# Side-chain changes in a minibinder against an HTH hxlR-type domain-containing protein

The target is an HTH hxlR-type domain-containing protein.

Target sequence: MYYINDKEYKCSVAVTLDIFNDRWKLAIIWHLLDGEKRFKELNEIISEITQKTLTIKLKELEEKNIIHRECFPEIPPKVVYSLTSTGKKLRAVLEDMHEWGIDYVKEFGKITLDNPCENHFCE

Starting binder sequence: GHIDFEEVFKEFLKKLMQRFKDNPEIKEYILEWDDYFYSEFMAEDDEDDEEDEKLLLEFLEEMKEHIDEKAEELRQ

Every structure and every statement about binding here comes from a prediction, not a measurement.

## Round 1: Y36H and Y38K

In the Y36H/Y38K variant, the binder's predicted hold on the target is far weaker, with no reliable bound structure. In the starting binder, Tyr36 on helix 2 lies against the target's Pro76, Pro77 and Val79. Nearby Tyr38 rests on the target's Phe39 and Gln51 and hydrogen-bonds to the latter. A smaller polar ring and a flexible cation may cover these surfaces poorly, though their effects cannot be separated.

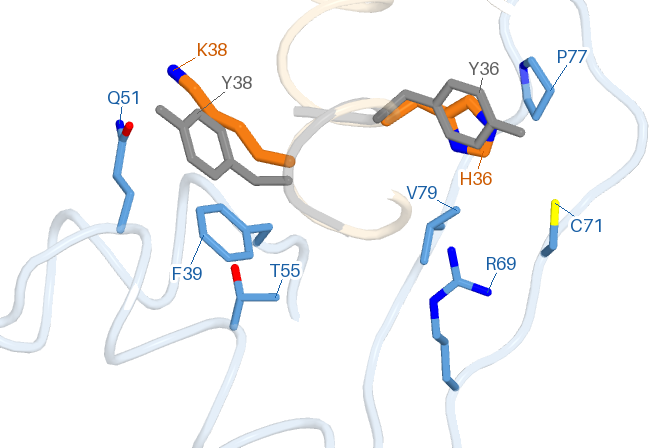
Y36H and Y38K near target Phe39, Gln51, Pro77 and Val79, with old side chains gray, new ones orange and target residues blue. Here and below, any dashes link polar atoms that lie close in one sampled model; the text counts only contacts that most of the models share.

## Round 2: E32V and D35N

E32V with D35N seems to diminish predicted affinity greatly, and the binder cannot be placed with confidence. On its helix 2, Glu32 ordinarily forms salt bridges with the target's Arg38 and Lys40, while Asp35 pairs with the same arginine. Removing both negative charges probably leaves this basic patch without partners.

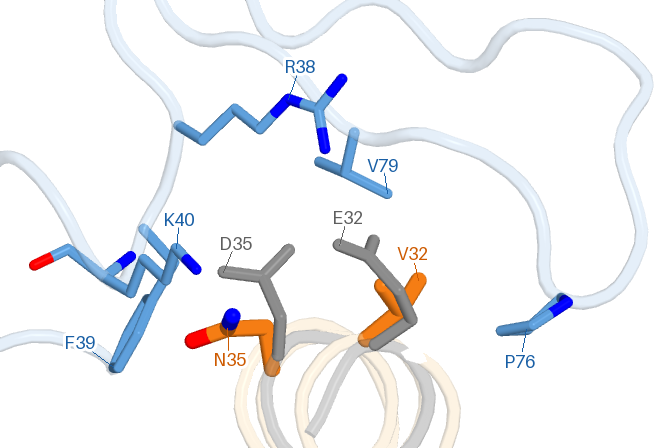
E32V and D35N beside target Arg38, Lys40 and Pro76.

## Round 3: E6D, D35A and E40F

With E6D, D35A and E40F introduced, computed affinity holds about steady, and the starting design stays. The binder's Ala35 and Phe40 give up salt bridges to the target's Arg38 and Arg69, respectively. Meanwhile, Asp6 on binder helix 1 settles against target Lys52, and binder Ala43 gains a backbone hydrogen bond to target Lys59. These gains may offset the losses, so neither bridge appears indispensable.

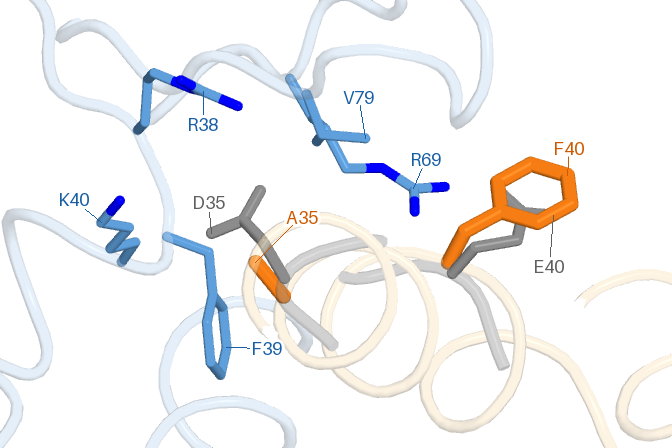
D35A and E40F with target Arg38, Lys40 and Arg69.

## Round 4: Y29F and Y38Q

What Y29F and Y38Q do, basically, is leave predicted binding as it was, and neither is kept. Phe29 on binder helix 2 still lies against the target's Ile75 and Pro76, but lacks the hydroxyl that bonds to the Ile75 backbone. Binder Gln38 still covers target Phe39 and Gln51, without the hydrogen bond to Gln51. Preserved packing may matter more here than either hydroxyl.

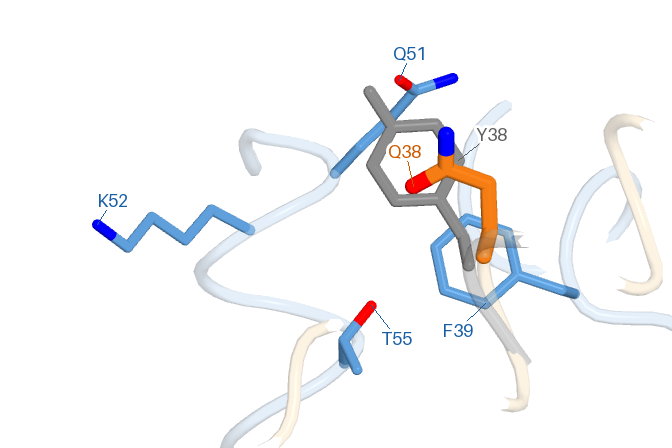
Y38Q among target Phe39, Gln51, Lys52 and Thr55.

## Round 5: E6R, S39D and A43K

The binder with E6R, S39D and A43K is predicted to fall far short of the best design so far, and no convincing complex emerges. Its original Ser39 sits against the target's Val79 and Tyr81, where burying an aspartate could be costly. Binder positions 6 and 43 lie near target Lys52 and Lys59, so the new positive charges may also be repelled.

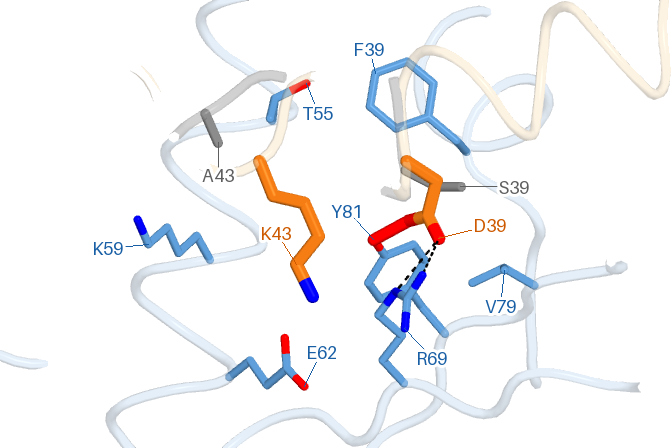
S39D and A43K with target Lys59, Arg69, Val79 and Tyr81.

## Round 6: Y38F, E40K and E44N

The changes Y38F, E40K and E44N seem to hurt modelled binding. Binder Phe38 keeps its packing, but the hydrogen bonds to target Gln51 and Thr55 disappear. Binder Lys40 replaces a salt bridge to target Arg69 with a like charge, and Asn44, further along helix 2, only grazes target Lys59. Binder Tyr29 and Tyr36 also lose some packing, so several small losses may add up.

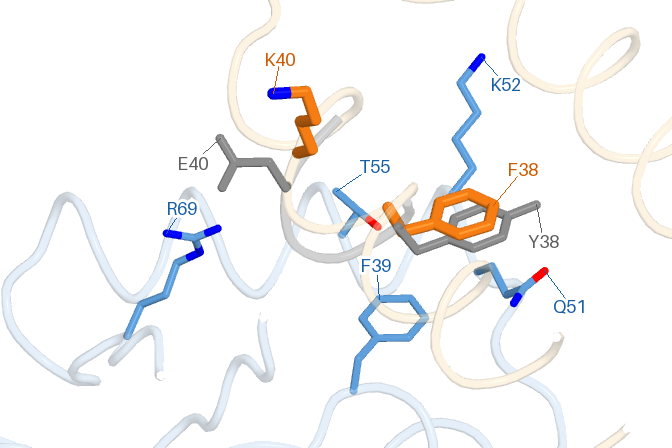
Y38F and E40K with target Phe39, Gln51, Thr55 and Arg69.

## Round 7: E40R and M42S

In the E40R/M42S variant, the binder's expected hold is essentially unchanged, and the pair is set aside. Binder Arg40 hardly reaches target Arg69, and the short Ser42 loses methionine's packing against target Thr55. Since a positive charge at binder position 40 is tolerated here, charge reversal alone is an unconvincing explanation for round 6.

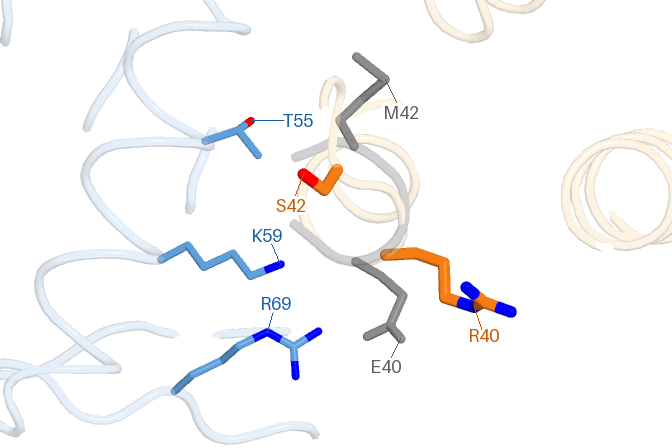
E40R and M42S near target Thr55, Lys59 and Arg69.

## Round 8: Y29Q, D35V and S39N

Y29Q, D35V and S39N together seem to diminish computed affinity sharply, leaving no trustworthy binding mode. The binder gives up both an aromatic ring against target Ile75 and Pro76 and an acid facing target Arg38. It also puts a larger polar group beside target Val79 and Tyr81. Round 3 tolerates losing that acid, so side-chain shape or the other changes probably contribute.

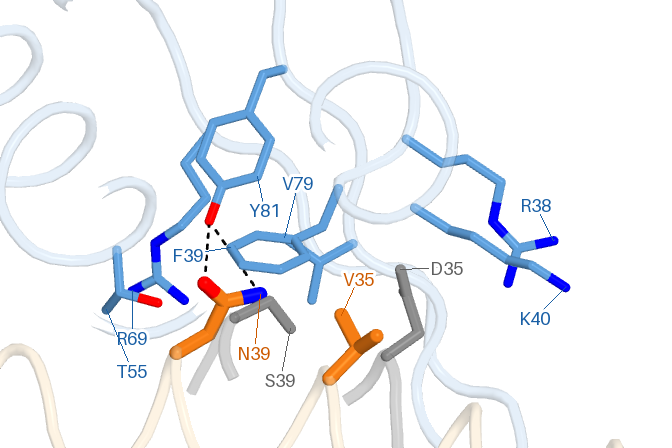
D35V and S39N with target Arg38, Lys40, Val79 and Tyr81.

## Round 9: Y29R, A43G and E44T

With Y29R, A43G and E44T introduced, predicted affinity falls. Binder Arg29 still hydrogen-bonds to the backbone of target Ile75, but the ring's packing against Ile75 and Pro76 is gone. Binder positions 43 and 44 make little contact before or after. The lost packing is one plausible cost; another is that glycine and threonine favor a helix less than the residues they replace.

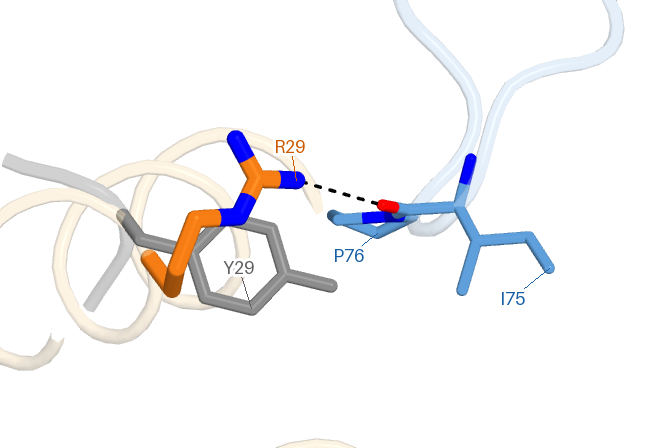
Y29R beside target Ile75 and Pro76.

## Round 10: D35L, Y38I and H66M

What D35L, Y38I and H66M do is greatly reduce predicted binding, and the bound arrangement becomes uncertain. The changes remove an acid paired with target Arg38, a ring on target Phe39 and Gln51, and a helix 3 histidine against target Ile75. All three replacements are hydrophobic, which suggests that nonpolar surface alone cannot substitute for matching shape and charge.

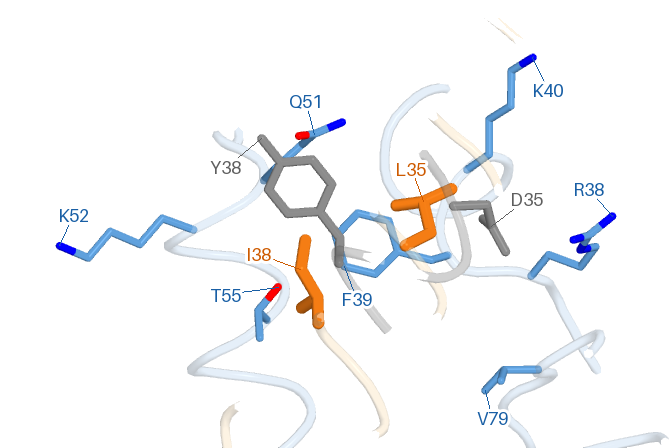
D35L and Y38I with target Arg38, Phe39, Lys40 and Gln51.

## Round 11: E40M and H66Q

The binder with E40M and H66Q is predicted to outbind the best design so far, and both changes are carried forward. Binder Met40 trades the salt bridge with target Arg69 for packing against Arg69 and Val79. A flexible nonpolar chain can fit along both an arginine's carbon stem and a valine. Binder Gln66 maintains contact with target Ile75. Methionine offers the more visible explanation, but neither change is tested alone.

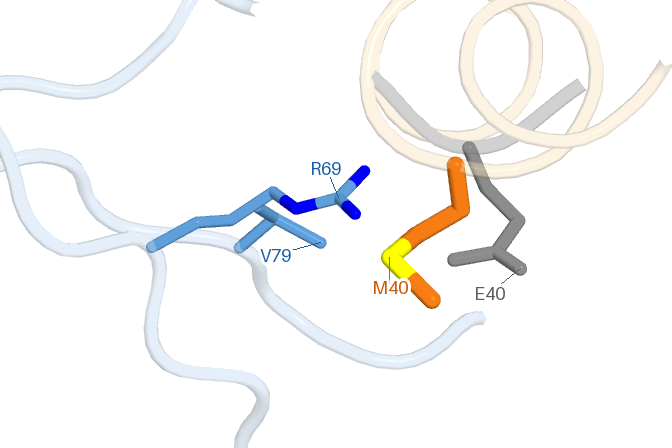
E40M beside target Arg69 and Val79.

## Round 12: D34E, M42L and E44D

The changes D34E, M42L and E44D seem to help computed binding, and all three are kept. On binder helix 2, Glu34 preserves a hydrogen bond to target Gln51, and Leu42 rests on target Thr55, which methionine only brushes in the round 11 design. Binder Asp44 forms a salt bridge with target Arg69. That arginine now has both a nonpolar neighbor and an acidic partner, which may contribute to the gain.

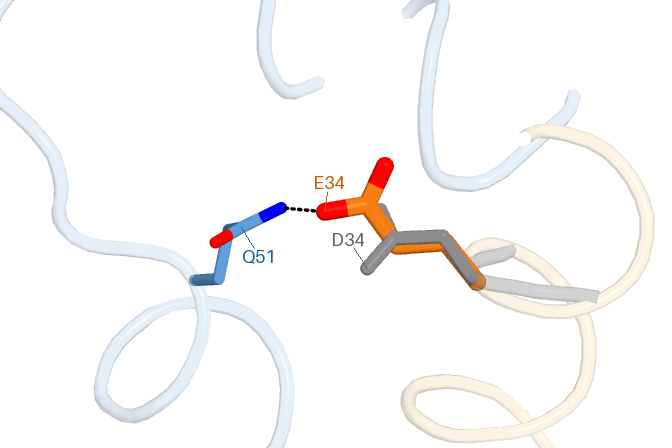
D34E beside target Gln51.

## Round 13: E6F and M40A

In the E6F/M40A variant, the binder's modelled hold is weaker. Binder Phe6 keeps contact with target Lys52 and adds Thr55, but binder Ala40 is too short to fill methionine's place against target Arg69 and Val79. Hydrogen bonds from binder Glu34 and Tyr38 to target Gln51 also vanish. The ring's added contact apparently cannot make up for these losses.

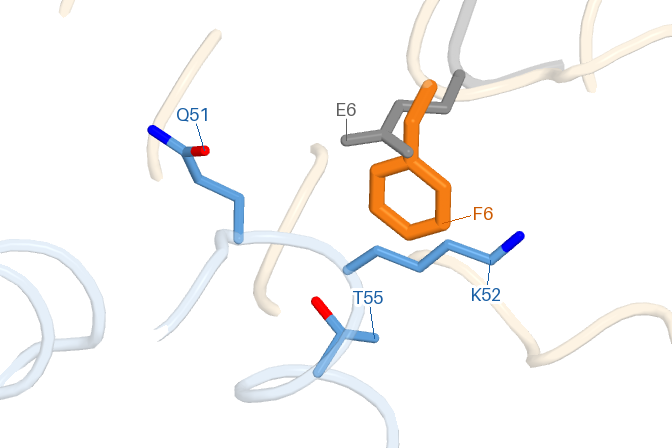
E6F near target Gln51, Lys52 and Thr55.

## Round 14: E34S, D35R and A43G

E34S, D35R and A43G seem to diminish expected affinity severely, with no dependable model of the complex. In the best design so far, binder Asp35 pairs with target Arg38 and hydrogen-bonds to the backbone of target Phe39 and Lys40. An arginine there would bring bulk and positive charge into a basic patch. Binder Ser34 may also fall short of target Gln51, and glycine may loosen the helix.

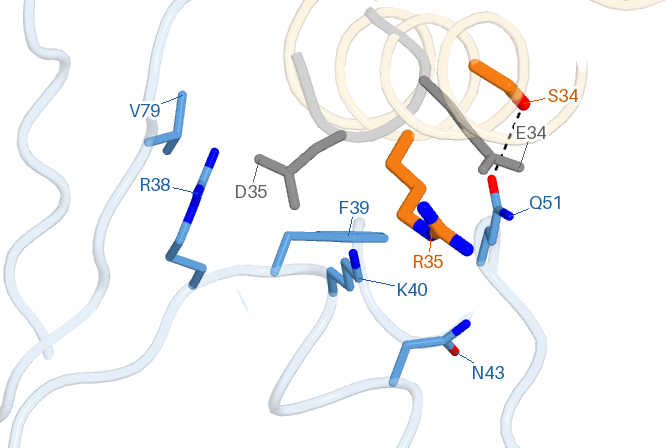
E34S and D35R with target Arg38, Phe39, Lys40 and Gln51.

## Round 15: D4E and Y29F

With D4E and Y29F introduced, predicted affinity stays about level, so the round 12 design remains. Binder position 4, in a loop, has no lasting target contact with either acid. Binder Phe29 again loses the hydrogen bond while staying against target Ile75 and Pro76. This supports the ring mattering more than its hydroxyl, although a new salt bridge from binder Glu28 to target Lys40 could be compensating.

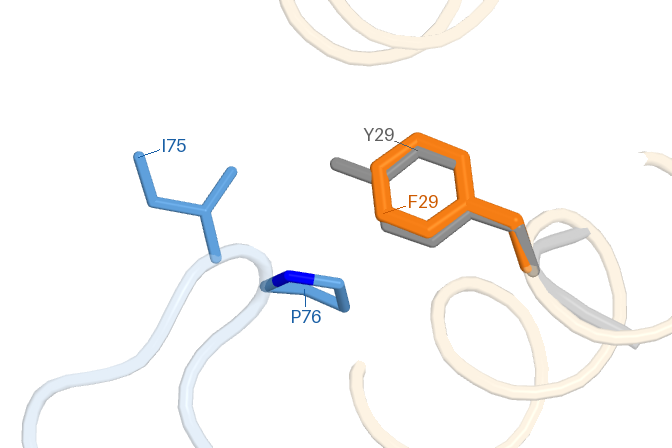
Y29F beside target Ile75 and Pro76.

## Round 16: D35E, A43V and D46E

The net effect of D35E, A43V and D46E is to reduce computed binding. Binder Glu35 keeps the aspartate's polar contacts, but binder Glu32 loses its salt bridges to target Arg38 and Lys40, perhaps crowded out by the longer acid. Binder Val43 exchanges a backbone hydrogen bond to target Lys59 for packing against Lys52. Position 46, in a binder loop, still has no steady partner on the target.

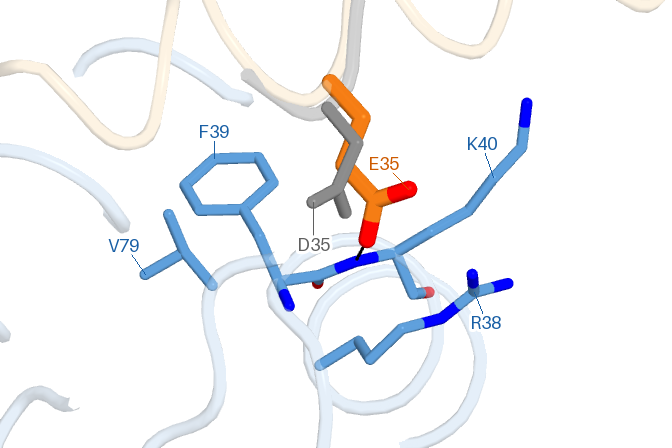
D35E with target Arg38, Phe39, Lys40 and Val79.

## Round 17: Y29H, D44E and Q66L

The binder with Y29H, D44E and Q66L is predicted to underperform the best design so far by a wide margin, and its placement is unresolved. Binder Tyr29 and Gln66 both normally touch target Ile75, so replacing them together may upset the fit around that loop. The longer Glu44 may also lose the binder's bridge to target Arg69, though earlier designs carry Glu44 and still form a modelled complex.

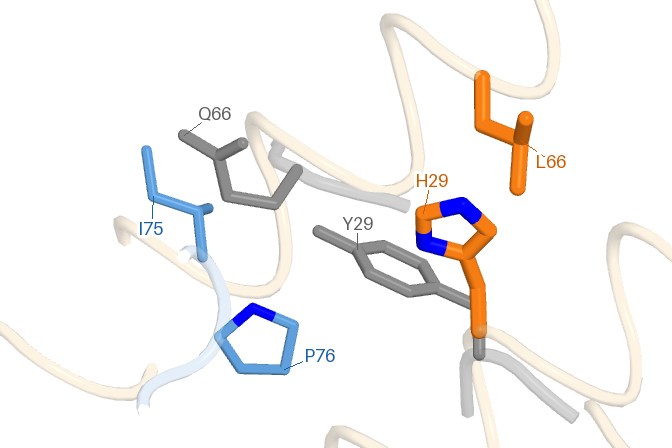
Y29H and Q66L near target Ile75 and Pro76.

## Round 18: S39A, F41I and D45N

The changes S39A, F41I and D45N seem to help predicted binding, and all are carried forward. Binder Ala39 keeps serine's packing against target Val79 and Tyr81 and its backbone hydrogen bonds to Arg69 and Tyr81. Alanine favors helices and has no hydroxyl to bury, which may suit this spot. Binder Ile41 and Asn45 make no persistent target contact, while binder Trp33 and Tyr36 gain packing against target Ile75 and Val79. The contacts do not reveal which change is responsible.

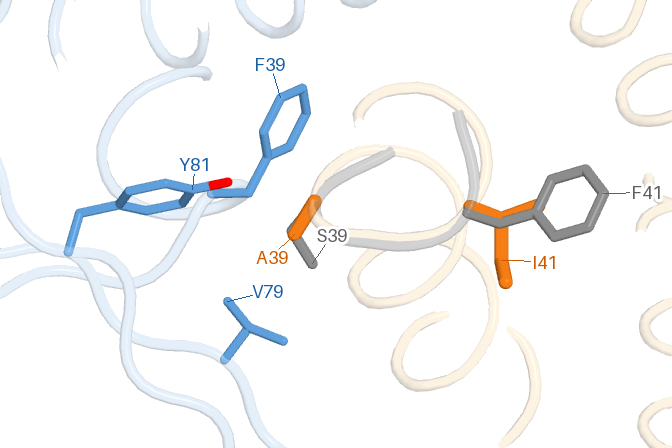
S39A and F41I with target Phe39, Val79 and Tyr81.

## Round 19: E32Q, E34Y and Y38L

In the E32Q/E34Y/Y38L variant, the binder's predicted hold is far weaker. Binder Gln32 still touches target Pro76 but cannot form salt bridges with Arg38 and Lys40. Binder Tyr34 adds packing against target Gln51, while binder Leu38 loses the hydrogen bond to it. Hydrogen bonds to target Ile75 and Tyr81 also disappear. As in round 2, neutralizing binder position 32 is a plausible but unisolated cause.

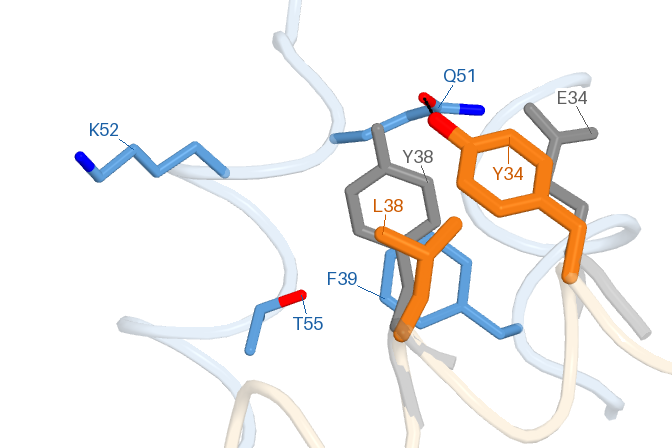
E34Y and Y38L with target Phe39, Gln51, Lys52 and Thr55.

## What this target wants from a binder

The best design overall comes from round 18 and carries D34E, S39A, E40M, F41I, M42L, E44D, D45N and H66Q. Its interface is modelled with confidence, and it is predicted to bind far better than the starting binder.

Final binder sequence: GHIDFEEVFKEFLKKLMQRFKDNPEIKEYILEWEDYFYAMILADNDEDDEEDEKLLLEFLEEMKEQIDEKAEELRQ

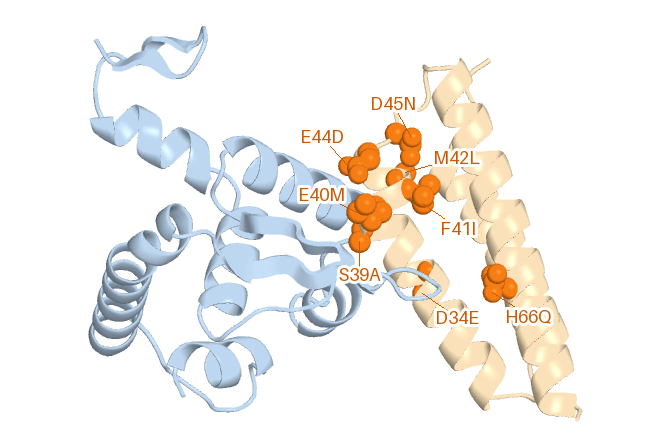
The whole final complex, with the target pale blue, the binder pale orange and side chains that differ from the start as orange spheres.

Binder helix 2 carries most of the interface. Because the changes always come in groups, the preferences of single positions are inferences.

The predictions favor acids facing the target's basic residues: binder Glu32 and Asp35 at target Arg38 and Lys40, and binder Asp44 at target Lys59 and Arg69. They favor aromatic rings at binder positions 29, 33 and 36 along the target's Ile75 to Pro77 loop, with either tyrosine or phenylalanine at 29 and binder Gln66 alongside. Near target Gln51, they favor binder Glu34 and Tyr38, although glutamine is tolerated at 38. The favored nonpolar side chains vary in size: a small Ala39 against target Val79 and Tyr81, a long Met40 along target Arg69, and Leu42 on target Thr55.

On the binder, the predictions argue against neutralizing position 32, placing anything larger than aspartate at 35, or putting aspartate or asparagine at 39. Designs with asparagine or valine at 35, glutamine, arginine or histidine at 29, lysine or a branched aliphatic residue at 38, or any tested replacement for Ala43 are also predicted to bind less well.